Our target is a bacterial septal ring lytic transglycosylase of the RlpA family.

Here is its sequence: MGHTESGEASFYDGKFQNRKTASGERYNHSLKTAAHNKIPLGSNVKVTNKSNGKSVIVKVNDRGPFAKGRVVDLSKSAFSSIGNPSSGVINVSIEVVQ

And here is our starting antibody Fv, with each chain numbered sequentially: VH: QVQLQESGPGLVKPSETLSLTCTVSGGSIDVARVLWGWIRQPPGKGLEWIGSILVGESPYYNPSLKSRVTISVDTSKNQFSLKMNSMTAADTAVYYCARINADYDYAIRKYQPANINYWGQGTLVTVSS VL: QSALTQPPSVSGAPGQRVAISCTGSSAFISKGNSVHWYQQLPRTAPKLLIYGDDKRPSGVPDRFSGSQSGTSASLVITGLQPEDEADYFCQSVKRKTKTAVFGTGTKVTVL

Structure prediction before any mutation:
């Protein structure tokens, strides 16, 4: 799929460890996963931090975020691999990869 | 498909405690990034948010109701509940349970309510002597 | 007294355009704060109509649109249909208490 999109990304709080996601999988802080509102569950998405050019590939296993300007929320490990959690959000581009 | 159903008494006497339960079906109550909450609507009037809870955390309540409201979760029964003390005629309303999406607010660095994507049918609670 | 104010009613003939305002302070409506909209048909529970100011869930017709500017949000219905006769509520969040806040509600009447 050639879906591309830009906006803000944030991350899951550690308290959600082992809680169910929309796919029925349990959230794991150490895995590279994401929430998106429309991309099919199970799809892989490349997320690129626009500020530093770093990228991570994540599996979409959840729905959300719903706030204006937010396009994806990442597992903590995925976010940390391309940005600093202390910033709260980063500006990203996303691209569905198969 | 996630469904929510309120249960509890339709009639409550003044000064008594309302106790309502919401049963969640078609999905687990123990999910990430979701709040479980209660909203009420007096007949012919607007919607009033009562409060919500993130599983495993303390609930947040409407400040005007906080002193007399308790929301709790029972994950083993896939249910959450509302207790409201000291009921008066002004509390007569349709009570809805709800599944509320939670978004991270990076300015305050906390999860907070976003949109409400699942509502129960609503149950009328009348407070009458 | 509500933190989010809507007109009590608006009306239009089939095919016309109606707009519903939702006005609050910057604590409730701002660039960093989303507004959501709900449609409540008679004797039913509300349902999500618009989220994140301007996004439609699946199944919501494109004649419904939302926007936000300053401390005001707007819901617009174009091509008004008889089935659009309902109550409409805006909703945001009060960040200090982490609570949802609803607007006063607007009855749309189709003439």
């Amino acid at each position: 799929m050639g879906h591309t999109e830009s906006g803000e990304a944030s991350f899951y709080d550690g308290k959600f460890q082992n809680r169910k996601t929309a796919s029925g999988e349990r959230y794991n802080h150490s895995l590279k996963t994401a929430a998106h509102n429309k991309i099919p569950l199970g799809s892989n998405v490349k997320v690129t931090n626009k500020s530093n050019g770093k990228s991570v590939i994540v599996k979409v296993n959840d729905r959300g975020p719903f706030a204006k300007g937010r396009v994806v929320d990442l597992s903590k490990s995925a976010f940390s691999s391309i940005g600093n959690p202390s910033s709260g959000v980063i500006n990203v581009s996303i691209e569905v990869v198969q | 498909q996630v469904q929510l159903q309120e249960s509890g008494p339709g009639l409550v006497k003044p000064s008594e405690t309302l106790s309502l339960t919401c049963t969640v079906s078609g999905g687990s109550i123990d999910v990430a990034r979701v709040l479980w909450g209660w909203i009420r609507q007096p007949p012919g009037k607007g919607l009033e948010w009562i409060g919500s809870i993130l599983v495993g955390e303390s609930p947040y309540y409407n400040p005007s109701l906080k002193s007399r409201v308790t929301i709790s979760v029972d994950t083993s029964k896939n249910q959450f509940s509302l207790k409201m003390n000291s009921m008066t005629a002004a509390d007569t309303a349709v009570y809805y349970c709800a599944r509320i999406n939670a978004d991270y607010d990076y300015a305050i660095r906390k999860y907070q309510p976003a949109n409400i994507n699942y509502w129960g049918q609503g149950t009328l609670v009348t407070v009458s002597s | 007294q509500s933190a989010l104010t809507q007109p009590p009613s608006v009306s239009g003939a089939p095919g016309q355009r109606v707009a519903i305002s939702c006005t609050g302070s910057s604590a409730f409506i701002s660039k960093g704060n989303s507004v959501h909209w709900y449609q409540q048909l008679p004797r039913t529970a509300p349902k999500l109509l618009i989220y994140g100011d301007d996004k439609r869930p699946s199944g919501v017709p494109d004649r419904f649109s939302g926007s936000q500017s300053g401390t005001s949000a707007s819901l617009v219905i174009t091509g008004l249909q008889p089935e659009d006769e309902a109550d409409y509520f805006c909703q945001s969040v009060k960040r200090k208490t982490k609570t949802a806040v609803f607007g006063t509600g607007t009855k749309v009447t189709v003439l």

Every structure and outcome we discuss is computed, not measured.

## Mutant 1: heavy V55L + A102I

Heavy V55 lies against target R19 and hydrogen-bonds to it through the backbone, while heavy A102 has no steady partner. With these substitutions, the binder is predicted to grip better, and this mutant becomes the parent, the design we build on.

Heavy L55 keeps the same contacts, and heavy I102 reaches target F16. Covering that ring with a hydrophobic side chain may help, though we cannot divide the credit.

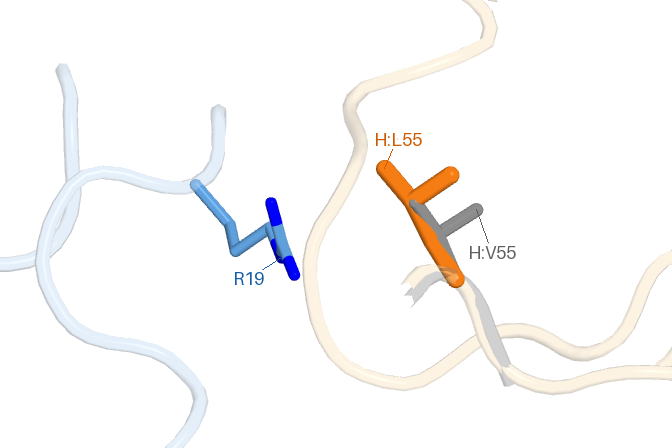
Heavy V55L beside target R19, with the old side chain gray, the new one orange and the target blue. Each close-up shows one of several predicted models, with close polar atoms joined by dashes; a bond that most other predictions lack is treated as absent in the text.

## Mutant 2: heavy E57R + Y104D + Y111G

Heavy E57 pairs with target K15, and the heavy Y104 backbone bonds to target R70. Heavy Y111 engages target F11, D13, K15 and F16. Predicted binding is diminished by this trio, so we keep the parent.

Heavy R57 puts like charge beside target K15, and the other two positions lose their hold. Any of these could account for the decline.

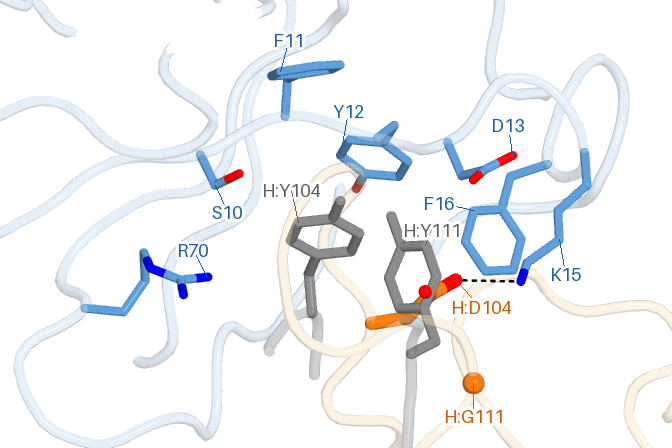
Heavy Y111G + Y104D near target F11, D13, F16 and R70.

## Mutant 3: heavy R33K + light N33T

Heavy R33 touches target Y12 and F16 and forms a salt bridge with target D73. Light N33 only grazes target K68. The modelled complex binds more tightly than the parent, so both substitutions carry forward.

Heavy K33 gives up a hydrogen bond to target Y12 but keeps the bridge, and light T33 gains a backbone hydrogen bond to target K68. Keeping the charge pair while adding that bond plausibly explains the gain.

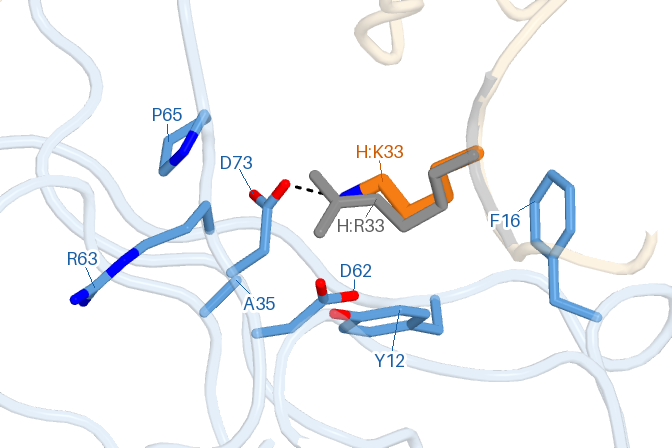
Heavy R33K among target Y12, F16 and D73.

## Mutant 4: heavy L55I + Y106H + light Y51H

Heavy L55 meets target R19, and heavy Y106 meets target V89. Light Y51 rests on target F66 and hydrogen-bonds to target N37. Once these substitutions are made, the expected grip is looser, and the parent stays.

Both histidines find new hydrogen bonds, but the one to target N37 disappears, and that may be a poor trade.

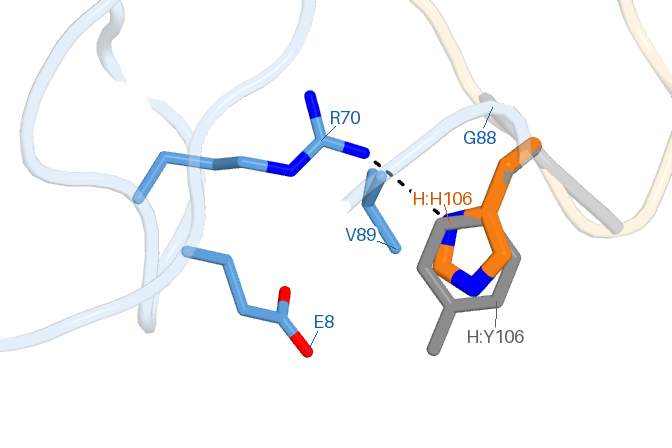
Heavy Y106H near target E8, R70 and V89.

## Mutant 5: heavy G56N + A114G

Heavy G56 just brushes target R19, as heavy A114 does target F66. With this pair, the predicted grip is worse, so we leave it behind.

Heavy N56 gains nothing, heavy G114 loses touch, and heavy D103 no longer nestles against target P65 and F66. Removing one glycine and adding another may alter the loops' preferred shapes.

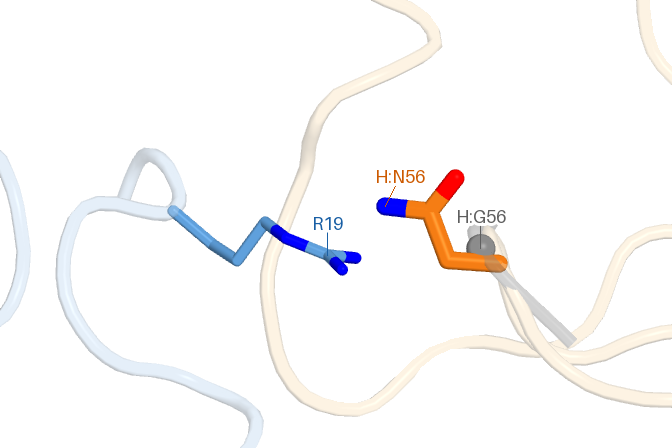
Heavy G56N beside target R19.

## Mutant 6: heavy N101I + N115Y

Here we examine two asparagines that both lie against target F66. Computed binding is sharply diminished by replacing them, and the parent stands.

Both new residues still touch that ring, but heavy Y111 loses its bond to target D13 and its contact with target K15. Perhaps the extra bulk displaces heavy CDR3.

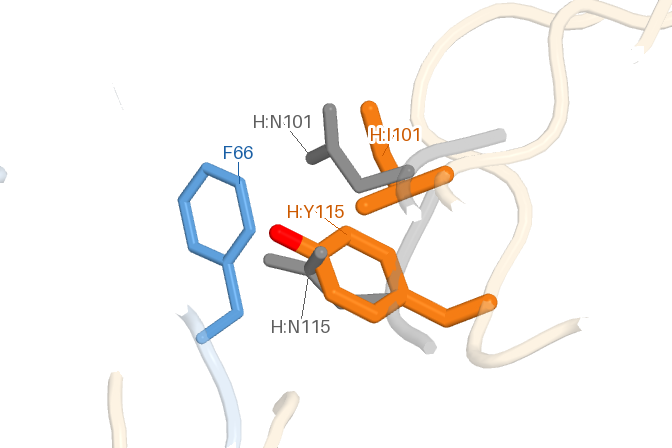
Heavy N101I + N115Y around target F66.

## Mutant 7: heavy Y106K + A107R + light S34N

Heavy Y106 touches target V89, heavy A107 has no steady partner, and light S34 bonds to the target K68 backbone. This complex is predicted to bind more tightly, and the mutant becomes our parent.

Heavy K106 still touches target V89 and adds a salt bridge to target E8, a natural job for a long chain with a charged tip. Light N34 keeps its bond and adds contact with target A67. Either may contribute, while heavy R107 remains unengaged.

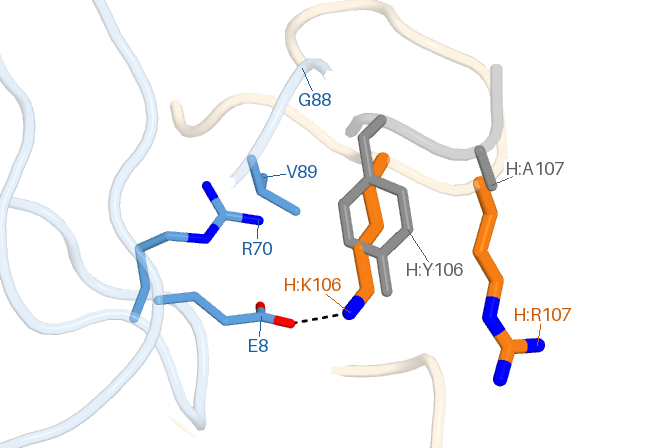
Heavy Y106K + A107R with target E8, G88 and V89.

## Mutant 8: heavy A32M + light Y51V

Heavy A32 sits against target F16 and R19, and light Y51 engages target N37 and F66. Once both are replaced, the expected grip is far looser, so neither substitution stays.

Heavy M32 reaches target Y12 and Y27, but neighboring heavy D30 loses its bonds to target K20 and R26. Light V51 cannot bond to target N37. The added packing apparently fails to repay these polar losses.

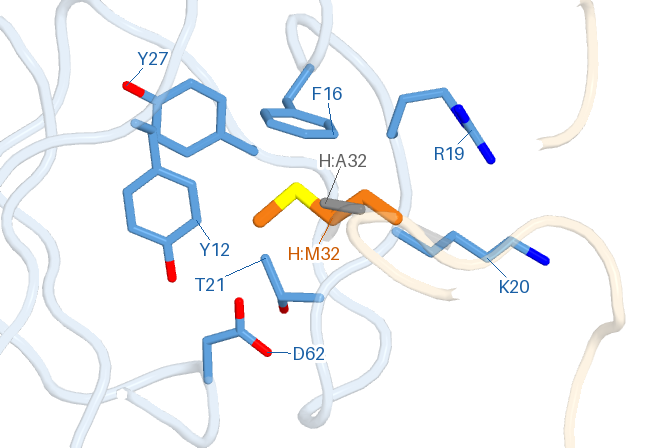
Heavy A32M among target Y12, F16, R19 and Y27.

## Mutant 9: heavy L55R + light G52Y

Heavy L55 lies along target R19, while light G52 skims target F66 and K68. With these substitutions, the modelled grip is much worse, and we keep the parent.

Heavy R55 brings positive charge next to target R19, and light Y52 presses against target F66 and A67. Repulsion, crowding or both could be responsible.

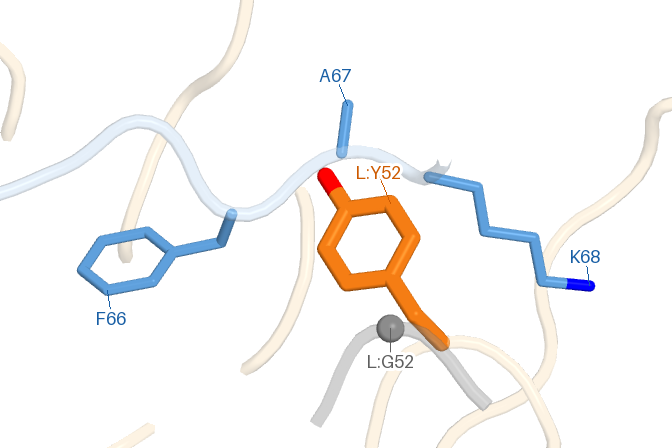
Light G52Y beside target F66, A67 and K68.

## Mutant 10: heavy Y111N + light N34Y

Heavy Y111 bonds to the target backbone at F11 and D13, and light N34 does so at K68. Predicted binding is greatly diminished by this pair, so we drop it.

Heavy N111 scarcely reaches the target. Light Y34 lies across target F66 through K68 without the hydrogen bond. Losing backbone bonds on both chains is the likely cost.

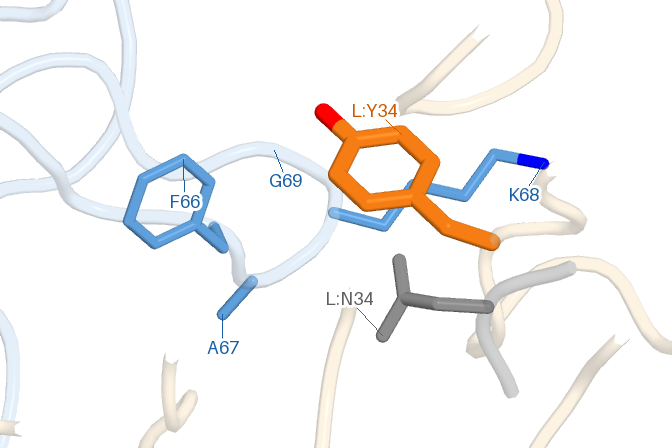
Light N34Y along target F66, A67 and K68.

## Mutant 11: heavy D30E + V31L

Heavy D30 forms salt bridges with target R19 and R26, while heavy V31 hardly meets target R19 and K20. The computed complex binds about as tightly as the parent, which we retain.

Heavy E30 keeps only the bridge to target R26, and heavy L31 settles against target K20 and T21. Loss and gain may cancel.

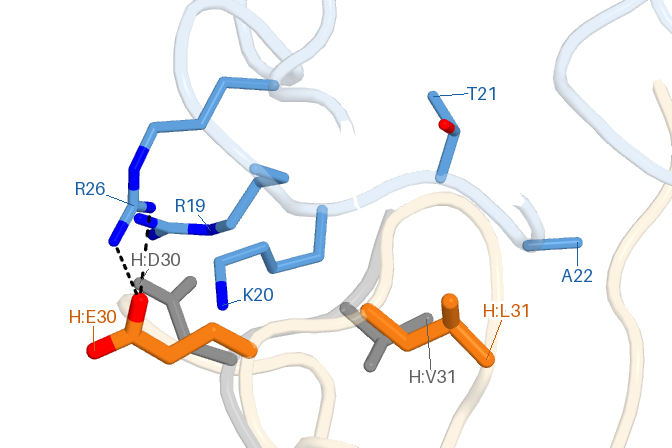
Heavy D30E + V31L near target R19, K20, T21 and R26.

## Mutant 12: heavy A32L + L54V

Heavy A32 touches target F16 and R19, and heavy L54 touches target K15 and F16. Once these substitutions are made, the binder is expected to hold more loosely, so the parent stays.

Heavy L32 touches more of the target, but the shorter heavy V54 falls out of reach. That gap may matter, as may crowding at heavy 32.

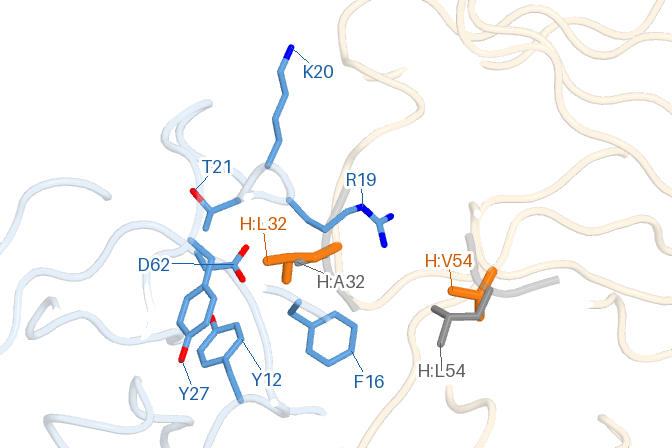
Heavy A32L + L54V with target Y12, F16, R19 and Y27.

## Mutant 13: heavy D103S + light G52R

Heavy D103 bonds to the target backbone at F66 and A67, and light G52 grazes the same loop. With this pair, the predicted grip is far worse, and we discard it.

Heavy S103 loses those bonds, although light R52 gains one to target P65. The aspartate may be valuable despite nearby target D73, or the arginine may be too bulky.

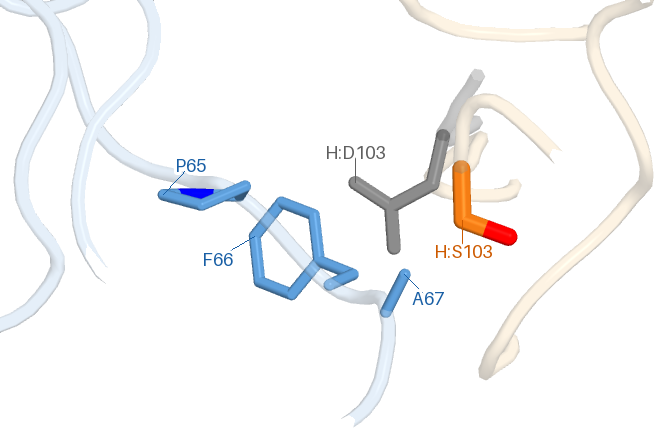
Heavy D103S beside target P65, F66 and A67.

## Mutant 14: heavy N115G + light T33I + light Y51F

Heavy N115 and light Y51 both touch target F66. The tyrosine also bonds to target N37, and light T33 to target K68. Modelled binding is severely diminished by these substitutions, so none is kept.

Heavy G115 and light I33 disengage. Light F51 still meets target F66 but lacks the hydroxyl for target N37. The losses probably add up.

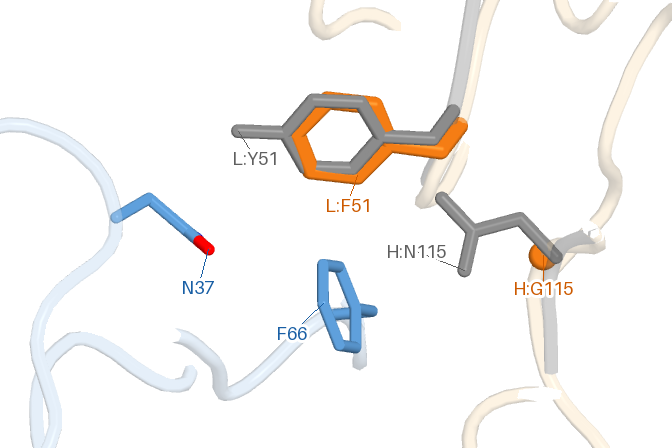
Light Y51F + heavy N115G with target N37 and F66.

## Mutant 15: heavy R109G + light R95S

Heavy R109 bonds to the target S86 backbone, and light R95 has no lasting contact. The predicted complex binds about as tightly as the parent, which stays.

Neither new residue engages the target, suggesting that the bond to target S86 is dispensable.

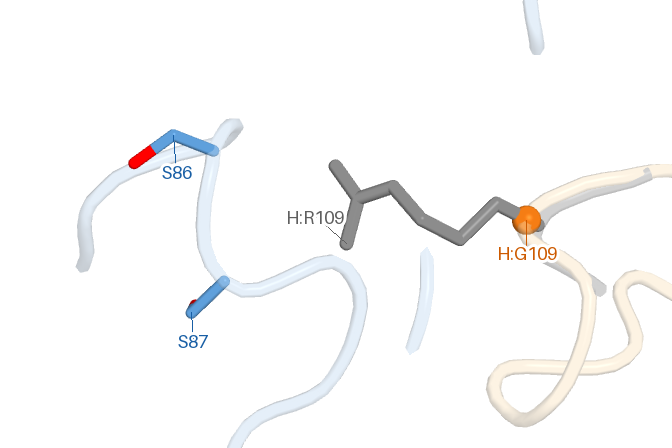
Heavy R109G near target S86 and S87.

## Mutant 16: heavy G56S + I102M + light G52R

Heavy I102 rests on target F16. Heavy G56 brushes target R19, and light G52 brushes target F66 and K68. Once all three change, the expected grip is far looser, and we keep the parent.

This mutant cannot be placed reliably on the target, so contacts offer no explanation.

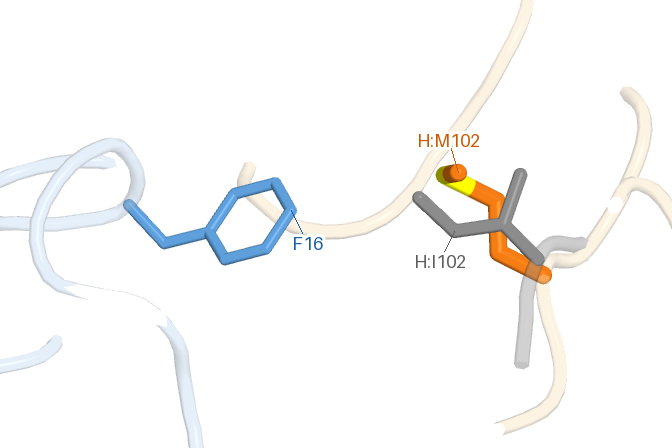
Heavy I102M beside target F16, with the mutant laid onto the parent's pose.

## Mutant 17: heavy L55I + Y104R

Heavy L55 meets target R19. Heavy Y104 lies on target G88 and V89, its backbone bonded to target R70. With these substitutions, the computed grip is about the same, so the parent stands.

Heavy I55 preserves its contacts, while heavy R104 adds hydrogen bonds to target S10 and F11 and a salt bridge to target D13. The cost of stripping water from those polar groups may offset the gain.

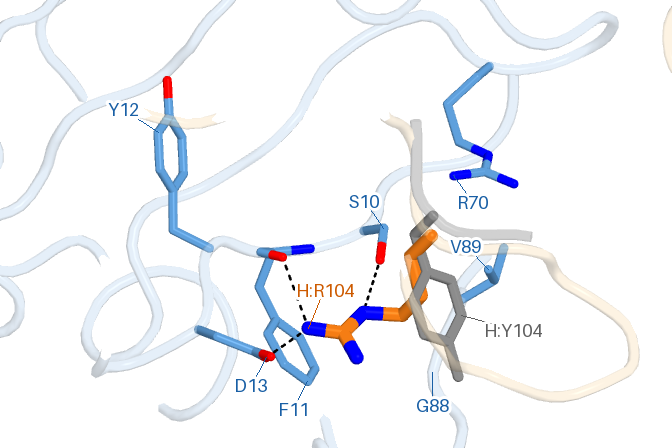
Heavy Y104R among target S10, F11, D13 and R70.

## Mutant 18: heavy Y104R + light Y51T

Heavy Y104 contacts target R70, G88 and V89, and light Y51 contacts target N37 and F66. The modelled complex binds far less tightly than the parent, so we set it aside.

Heavy R104 again pairs with target D13, but light T51 loses both partners. Since mutant 17 tolerates the arginine, suspicion falls on the light-chain substitution.

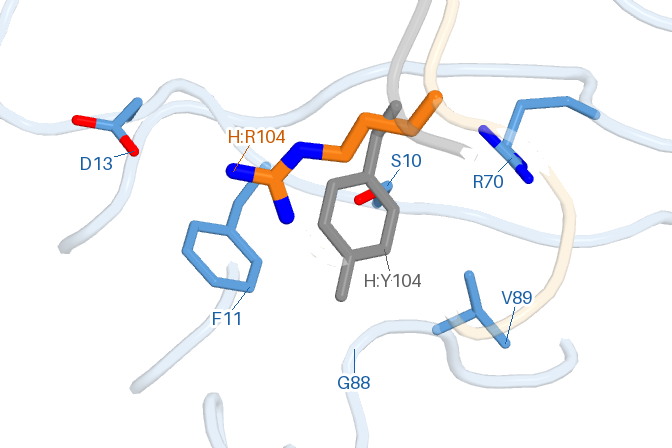
Heavy Y104R with target D13, R70, G88 and V89.

## What this target wants

The best design overall is mutant 7, predicted to bind far better than the start. It carries heavy R33K + V55L + A102I + Y106K + A107R and light N33T + S34N.

Here is its sequence: VH: QVQLQESGPGLVKPSETLSLTCTVSGGSIDVAKVLWGWIRQPPGKGLEWIGSILLGESPYYNPSLKSRVTISVDTSKNQFSLKMNSMTAADTAVYYCARINIDYDKRIRKYQPANINYWGQGTLVTVSS VL: QSALTQPPSVSGAPGQRVAISCTGSSAFISKGTNVHWYQQLPRTAPKLLIYGDDKRPSGVPDRFSGSQSGTSASLVITGLQPEDEADYFCQSVKRKTKTAVFGTGTKVTVL

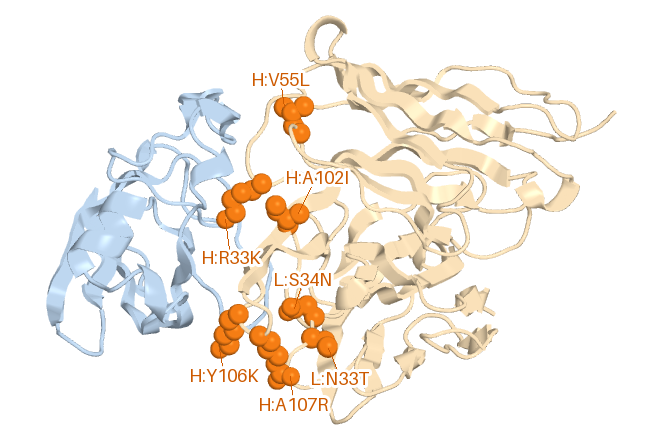
The final complex, with the target pale blue, the binder pale orange and side chains that differ from the start as orange spheres.

Our substitutions come in groups, so lessons about single positions are inferences. Around target F16, the predictions favor hydrophobic cover from heavy L54, I102 and Y111, with a small alanine at heavy 32. They also favor complementary charges: heavy D30 for target R19 and R26, heavy K33 for target D73, heavy E57 for target K15, and heavy K106 for target E8.

Along the target loop from P65 to K68, they favor compact polar residues: heavy N101, D103 and N115, and light T33 and N34, with light D53 answering the lysine's charge. Light 51 appears to need tyrosine, with its ring on target F66 and its hydroxyl at target N37.

The predictions argue against positive charge facing target K15 or R19, bulk at heavy 32 or light 52, and shortening heavy Y111. Above all, they favor new contacts that leave the existing network largely intact.